Biochemist: A phenylalanine on a loop, near a leucine and several arginines, stands out at this site on a LURP-one-related family protein from Rothia, possibly one domain of it.

The target is: MMRQLYAAQKIFKITDHYVVTDEGGYTVYQVDENYRVLGKNMNVTNVETGVQFTLERQLGLGTVFNVGFSTGDQLYMRKRFKLAGLNIEAYLNQTPLQIGGSFWEGNFEIVLEGGIVAAIHKPRFKMRDKYQITVYDQRFQDLAIAVLIVVDYLSDQRQKNRPRISFHGS

The starting minibinder is: GILTVEIDIDENTTLDSVLDQLAEAYELSESSVIKRQFREIIKSVIAAFKKYGSDLRYIEVTADADGDTITISVKVRTADDENQ

Computed backbone of the complex, before any changes:
């Protein structure tokens, strides 16, 4: 049986407590974040199960996120650029995740071992400022929320003052 | 060759956003020399953000690659510099 969850967009811009809710508006996840000059850490609690996970941007080469779950699971996500455009490399522990769709438009699917575990949709009518999360495999509900938070971060990284890059040859 | 990165920093600029854009340039480069230059530039940018924090207003990092040697030059401006 699939489940519907809802989250506000631009999760990394919220300075107060942030929640993910069910269809009835009841809180399912609480998200607490620390703003830091060097990056963000987010702590998320599933209030139904007590499972917690922490999302951390790894500082250094590449755009890499590590997510540690209180269950012992680890999610790795890395932004990649290829000729075909933006891609996301992702692993749950040692198992590849496929994350496909229109990231900029907030419409994507999460696939594990050939099965769709969740889909994220950004409605164009009503609730235009929210993500709708359809969880097809509830064993991976926490994973789907973690992936959503990372993708929301990656969509929000556009900046007015971009680095200017110049090269003088030889 | 010489690779230069300049960054103007305002209240909307974060280290994460800067690193994401530099990582994009790094990954799209097909030159091993330019990739090495970006690695050093990224290290310098991280160091500057750590050193100056919210006071940082501008950074310019120049990586001059000559053979096996890369020479890094860093220029910064801070909030104190802009208030004088």
């Amino acid at each position: 049986m699939m489940r519907q969850l809802y989250a506000a967009q631009k999760i990394f811009k919220i300075t107060d407590h942030y929640v993910v809710t069910d269809e009835g508006g009841y809180t399912v996840y609480q998200v607490d974040e620390n703003y830091r000059v060097l990056g963000k850490n987010m702590n998320v609690t599933n209030v139904e199960t007590g499972v917690q996970f922490t999302l951390e941007r790894q500082l250094g080469l590449g755009t890499v996120f590590n997510v540690g779950f209180s269950t012992g699971d680890q999610l790795y996500m890395r932004k990649r650029f290829k000729l075909a455009g933006l891609n996301i490399e992702a692993y749950l522990n040692q198992t590849p995740l496929q994350i496909g769709g229109s990231f900029w438009e907030g419409n994507f699917e999460i696939v594990l071992e050939g099965g769709i575990v969740a889909a994220i949709h950004k409605p164009r009518f009503k609730m235009r400022d929210k993500y709708q999360i359809t969880v097809y495999d509830q064993r991976f509900q926490d994973l789907a929320i973690a992936v959503l938070i990372v993708v929301d971060y990656l969509s929000d990284q556009r900046q007015k003052n971009r680095p200017r890059i110049s090269f003088h040859g030889s | 060759g010489i690779l230069t990165v300049e960054i103007d920093i305002d209240e909307n600029t974060t280290l994460d956003s800067v690193l994401d854009q530099l990582a994009e340039a790094y990954e799209l480069s097909e030159s091993s020399v330019i990739k090495r230059q970006f690695r050093e530039i990224i290290k310098s940018v991280i160091a500057a953000f750590k050193k100056y924090g919210s006071d940082l207003r501008y950074i310019e990092v120049t990586a001059d690659a000559d053979g096996d040697t890369i020479t890094i030059s860093v220029k910064v401006r801070t909030a104190d510099d802009e208030n004088q």

How do they meet?

Structural biologist: The binder's first strand pairs with the target's R164–H168 strand, while its first helix lies against target R57, L61, G62 and that phenylalanine, F81. All structures and outcomes here come from prediction, and real binding may differ.

Biochemist: Call the best design so far the parent. Can I order E24→L without losing binding?

Structural biologist: No, predicted binding drops. E24, in the binder's first helix, rests against target F81. Leucine might seem a natural partner for that ring, but the candidate has no reliable pose to explain the loss.

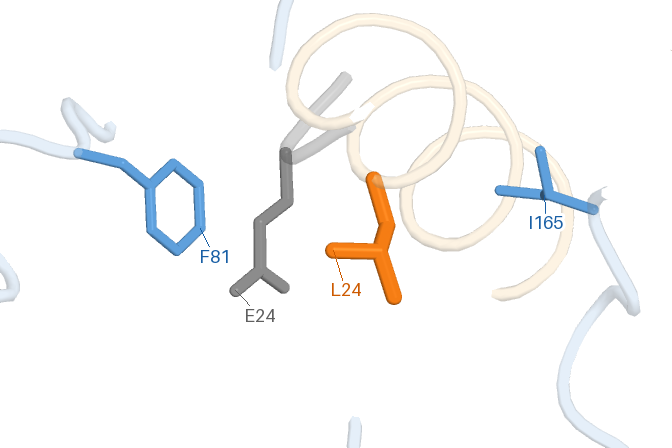
E24→L overlaid on the parent's pose near target F81 and I165, with the old side chain gray, the new one orange and target residues blue. Each close-up shows one of several predicted models, with close polar atoms joined by dashes; the text follows the consensus of the predictions, so the two can differ.

Biochemist: Could A23→Y boost affinity?

Structural biologist: No, it is expected to reduce it. This helix alanine sits against target G62, and with tyrosine the complex becomes uncertain. The ring may be too bulky so close to the target's backbone.

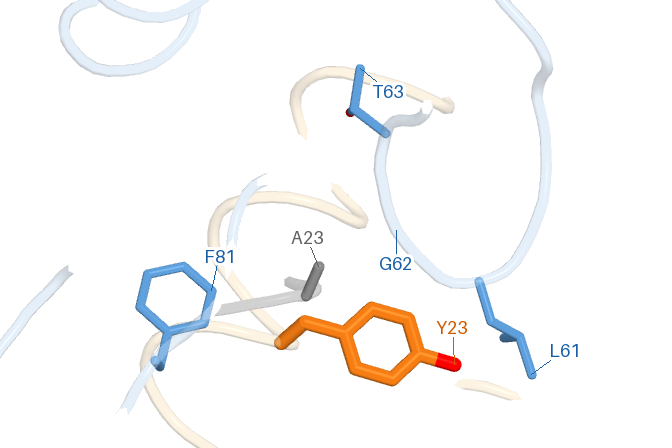
A23→Y beside target L61, G62, T63 and F81.

Biochemist: Can E6→Q + L15→V out-bind the parent?

Structural biologist: Yes, it is predicted to, and it becomes the parent. On the strand, Q6 gives up the salt bridge to target R164 but keeps the backbone hydrogen bond and packing. In the first helix, the shorter V15 only grazes target L38, which binder F49 now contacts. Neither change can be credited alone.

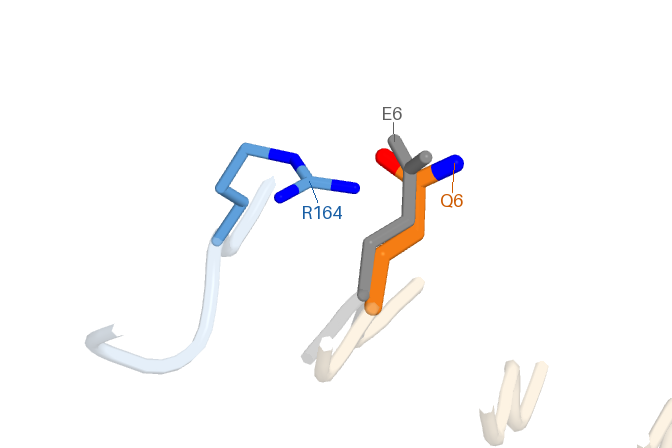
E6→Q beside target R164.

Biochemist: Is I2→V + L19→R favourable?

Structural biologist: No, it is strongly unfavourable in the prediction, with no dependable pose. In the parent, I2 pairs its backbone with target H168, and helix residue L19 lightly touches target R57 and L59. Arginine might be repelled by R57, but either change could be responsible.

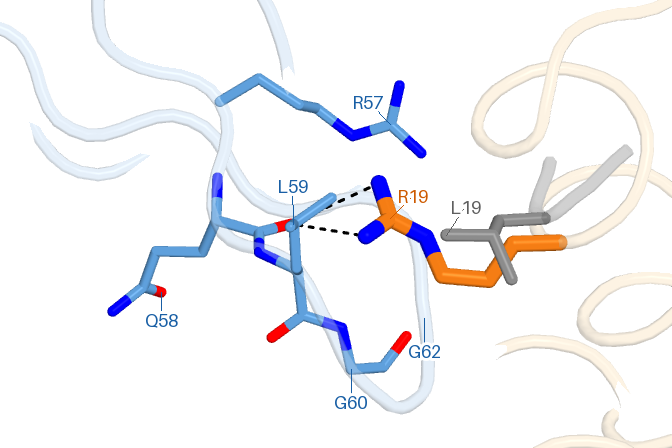
L19→R near target R57, L59 and G62.

Biochemist: Would E30→D preserve binding?

Structural biologist: No, predicted binding falls sharply and the pose becomes uncertain. E30 is in a binder loop with no lasting target contact, so the interface doesn't explain this.

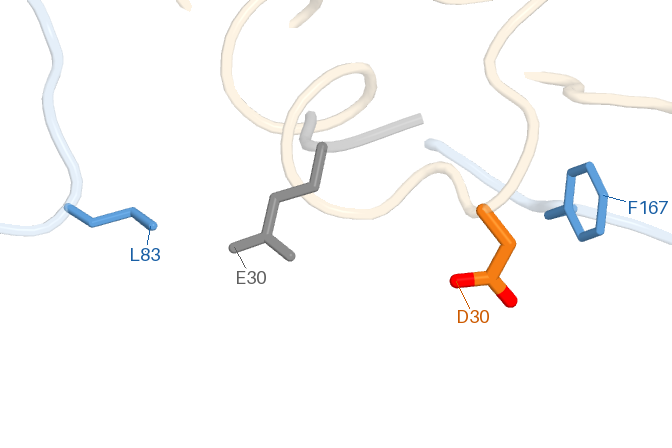
E30→D overlaid on the parent's pose near target L83 and F167.

Biochemist: Might A23→S raise affinity?

Structural biologist: Yes, the model favours it, and it is carried forward. Serine still fits against target G62 and adds a hydrogen bond to its backbone, which probably rewards a small polar group here. Nearby, binder D20 takes over from D16 in forming a salt bridge with target R57 and packing against Y153.

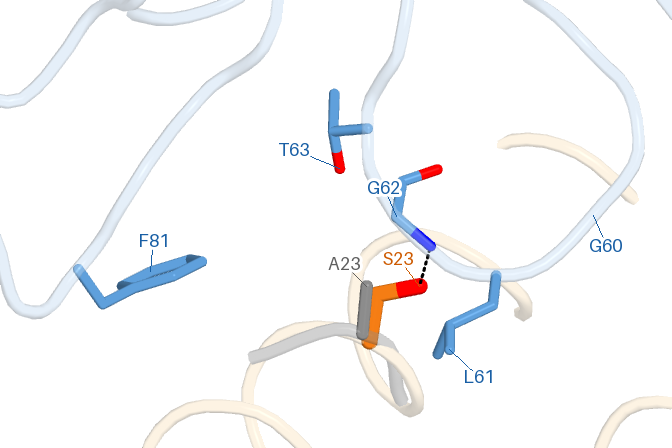
A23→S beside target L61, G62 and T63.

Biochemist: Can G1→Q beat the parent?

Structural biologist: No, it is predicted to fall far short. At the tip of the binder's strand, glycine brushes target F167 through S170, and glutamine does much the same, minus G169. Binder E27 loses its packing with target F81 while Q6 gains a hydrogen bond to R164, which hardly accounts for so large a drop.

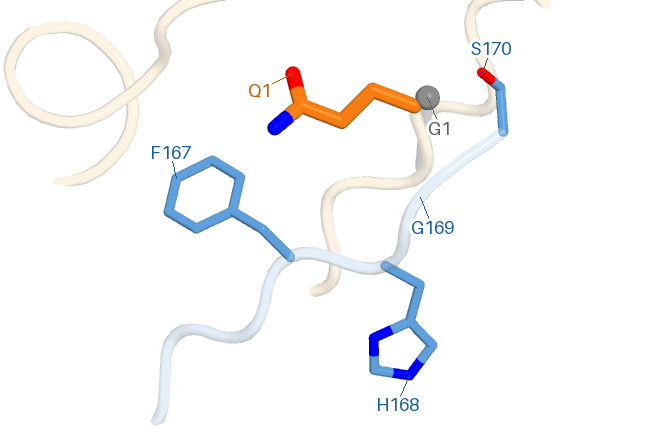
G1→Q near target F167, H168 and S170, with the parent overlaid on the candidate's pose.

Biochemist: Does Y26→G favour binding?

Structural biologist: No, it is computed to be very harmful, and no trustworthy pose emerges. Binder Y26 lies against target L61. Glycine removes that hydrophobic cover and tends to loosen a helix, and either could matter.

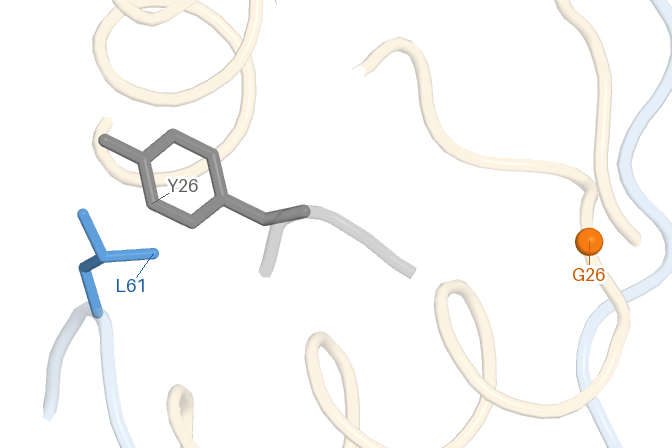
Y26→G overlaid on the parent's pose beside target L61.

Biochemist: Can I order E27→D and keep binding?

Structural biologist: No, expect a steep drop. From the first helix, E27 forms a salt bridge with target R78 and leans on F81. Aspartate keeps the charge but may lack the reach, although its pose is too uncertain to tell.

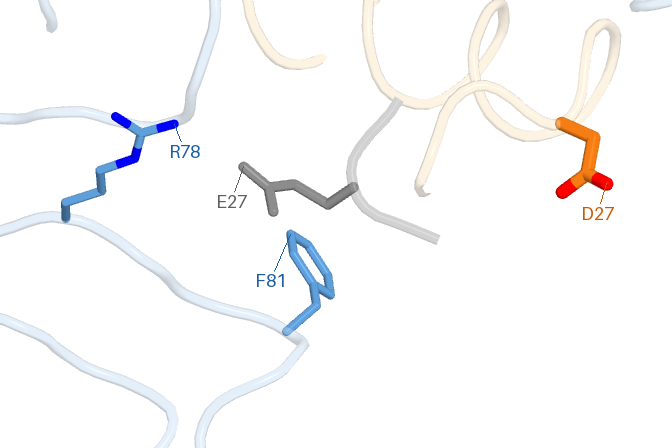
E27→D overlaid on the parent's pose near target R78 and F81.

Biochemist: Could K35→W strengthen binding?

Structural biologist: No, it likely weakens it greatly, leaving no reliable pose. K35, in the binder's second helix, makes no persistent target contact, so the contacts offer no explanation.

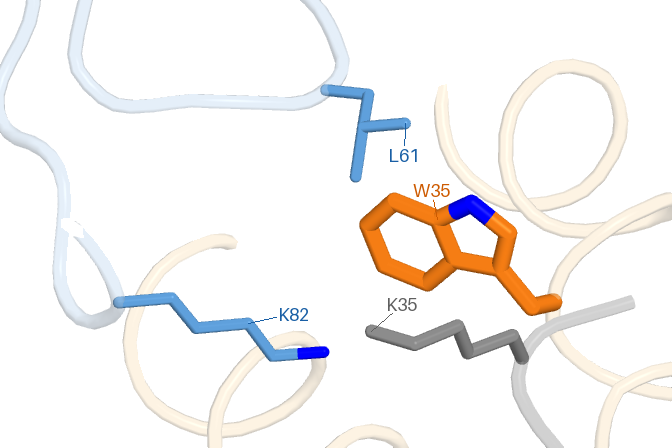
K35→W overlaid on the parent's pose near target L61 and K82.

Biochemist: Can R39→Q outdo the parent?

Structural biologist: Yes, in the prediction, so it is the new parent. In the second helix, R39 packs against target L61, whereas glutamine scarcely reaches it. Binder D16 regains its salt bridge to target R57 and contacts K40, though binder L28 leaves F81. Shedding a positive charge may suit this arginine-rich site.

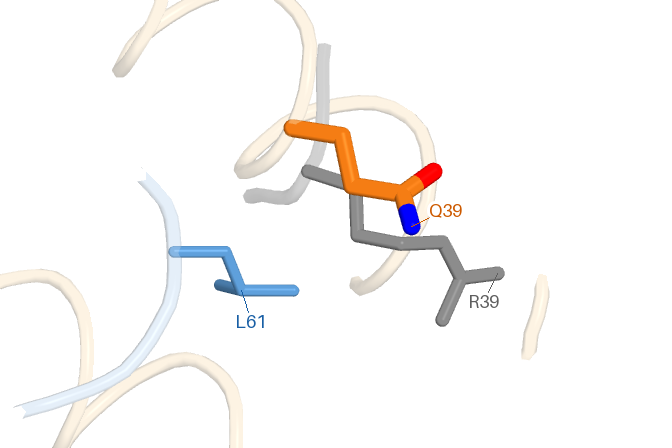
R39→Q beside target L61.

Biochemist: Is I7→S + E24→Q a favourable pair?

Structural biologist: No, it is predicted to be highly unfavourable. S7 on the strand still touches target P163, and Q24 still touches F81. Some contacts appear with target I165 and S170, but binder D8 loses its salt bridge to R164 and D10 its hydrogen bond to N161. Losing either a hydrophobic side chain or a negative charge could be the cause.

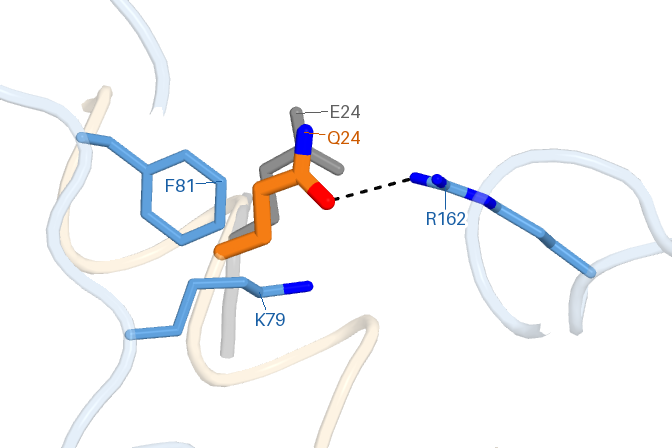
E24→Q near target K79, F81 and R162.

Biochemist: Could I order G1→F + E27→Y without sacrificing binding?

Structural biologist: Yes, predicted binding improves, and both changes are kept. F1 packs against target G169 and S170, which glycine only brushed. Y27 trades salt bridges with target R78 and R80 for contact with L61, while staying against F81. The pose also shifts, sliding the strand pairing by two residues: binder I2 now bonds with target S170, and T4 with H168. This candidate alone cannot divide the credit.

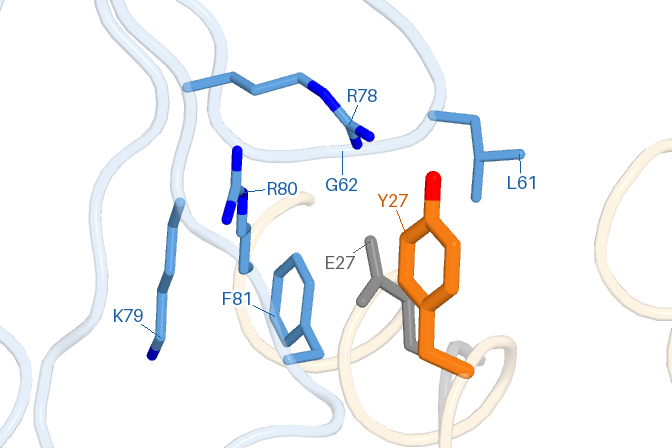
E27→Y among target L61, R78, R80 and F81.

Biochemist: Would Y27→E boost affinity?

Structural biologist: No, it likely lowers it. Glutamate restores the salt bridges to target R78 and R80 and still touches F81, but loses L61. This isolates position 27: in this parent, a ring spanning two hydrophobic residues seems worth more than the charge pairs.

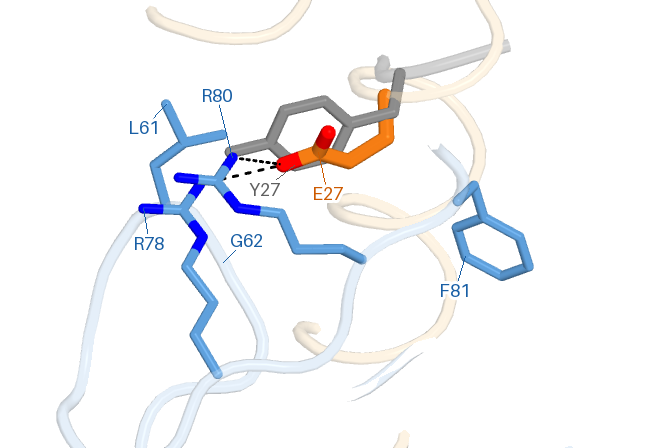
Y27→E among target L61, R78, R80 and F81.

Biochemist: Can Q6→E + S23→N out-bind the parent?

Structural biologist: No, it is expected to fall well short. Position 6 now faces target H168, and glutamate loses glutamine's hydrogen bond to it. N23 keeps the bond to the target's G62 backbone but touches L61 instead of F81. Binder L19 loses packing with target R57, and D20 with T63 and Y153. The larger asparagine may displace the helix, but the two changes aren't separated.

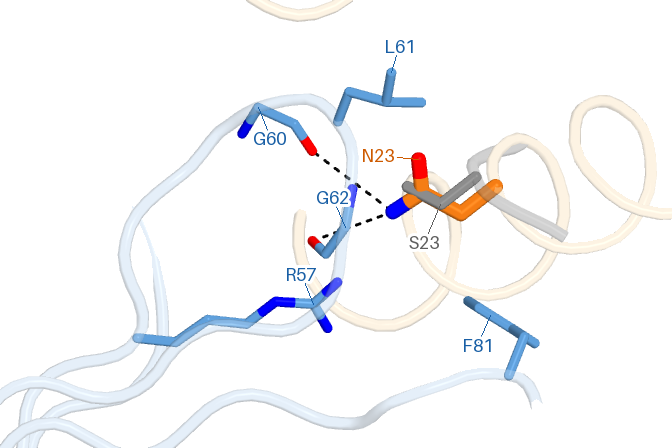
S23→N near target L61, G62 and F81.

Biochemist: Is T4→V + F38→M favourable?

Structural biologist: It is neutral in the prediction, so the parent stays. V4 keeps the hydrogen bond to target H168, which needs only backbone atoms. In the second helix, methionine covers target F167 as phenylalanine does, apparently an adequate hydrophobic substitute. Binder Q6 stops packing against H168 without evident net cost.

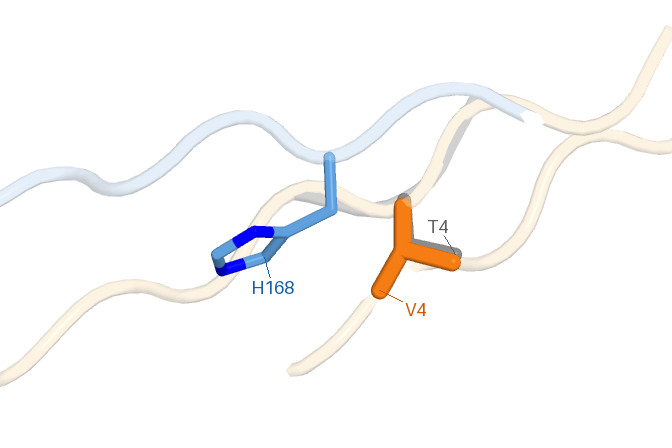
T4→V beside target H168.

Biochemist: Can I order Q21→E without losing binding?

Structural biologist: Yes, predicted binding holds steady, though the change isn't adopted. This helix position keeps its contacts with target R162 and I165, adding one with P163 and a salt bridge to R162. The cost of taking a charge out of water may cancel that gain.

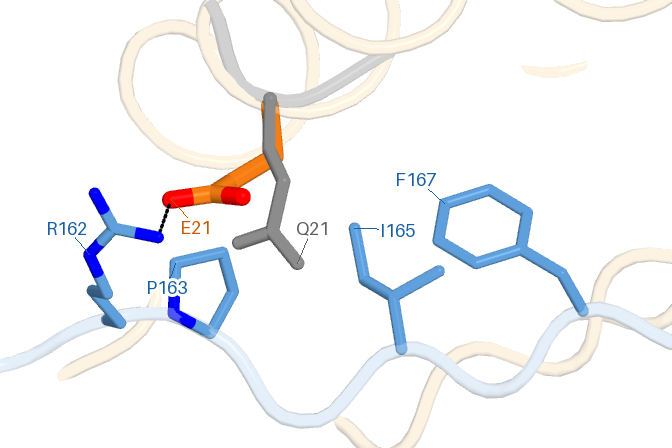
Q21→E near target R162, P163 and I165.

Biochemist: Could Y27→Q + F38→L increase affinity?

Structural biologist: No, it is expected to decrease it. Q27 touches target F81 but misses L61, the binder's new L38 hardly reaches target F167, and binder L19 loses its packing with R57. Both changes thin the hydrophobic contact, so either may contribute.

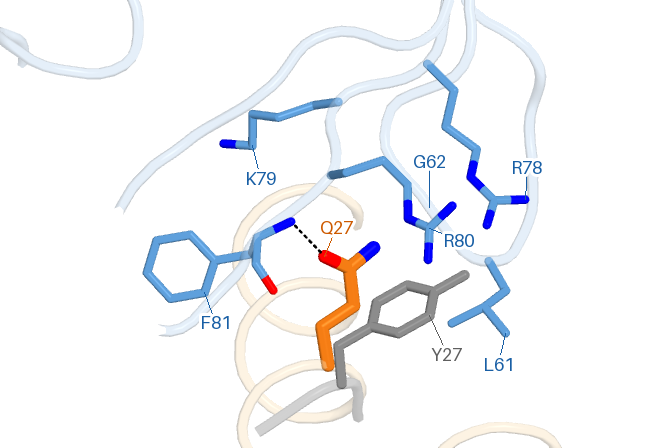
Y27→Q near target L61, R78 and F81.

Biochemist: Which design comes out best overall?

Structural biologist: The one carrying G1→F + E6→Q + L15→V + A23→S + E27→Y + R39→Q. It is predicted to bind far better than the start, with a confidently modelled interface.

Its sequence is: FILTVQIDIDENTTVDSVLDQLSEAYYLSESSVIKRQFQEIIKSVIAAFKKYGSDLRYIEVTADADGDTITISVKVRTADDENQ

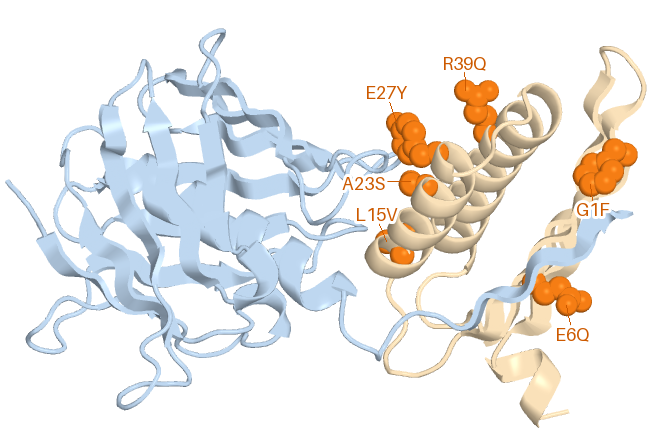
The final complex, with the target pale blue, the binder pale orange and side chains that differ from the start as orange spheres.

Biochemist: What does this target want from a binder?

Structural biologist: The predictions favour a strand whose backbone, at binder positions 2, 4, 6 and 8, pairs with target S170, H168, S166 and R164. Beside it, binder V5, I7, L22 and F38 cover target I165 and F167, with methionine at 38 tolerated alongside valine at 4. F1 caps the strand, though its own contribution isn't isolated.

On the first helix, they favour a small hydrogen-bonding serine at 23 against target G62, and tyrosines at 26 and 27 against L61, with Y27 also reaching F81. Acidic D16 and D20 meet target R57, and E24 meets R162 and F81. On the second helix, glutamine is preferred to arginine at 39.

They disfavour bulk at 23, glycine at 26, leucine at 24, glutamine at 1 and an acid in place of Y27. Even positions without steady contacts, such as 30 and 35, can be sensitive. Extra salt bridges are no guarantee either: at 21 one brings no predicted gain, and at 27 the model prefers hydrophobic contact.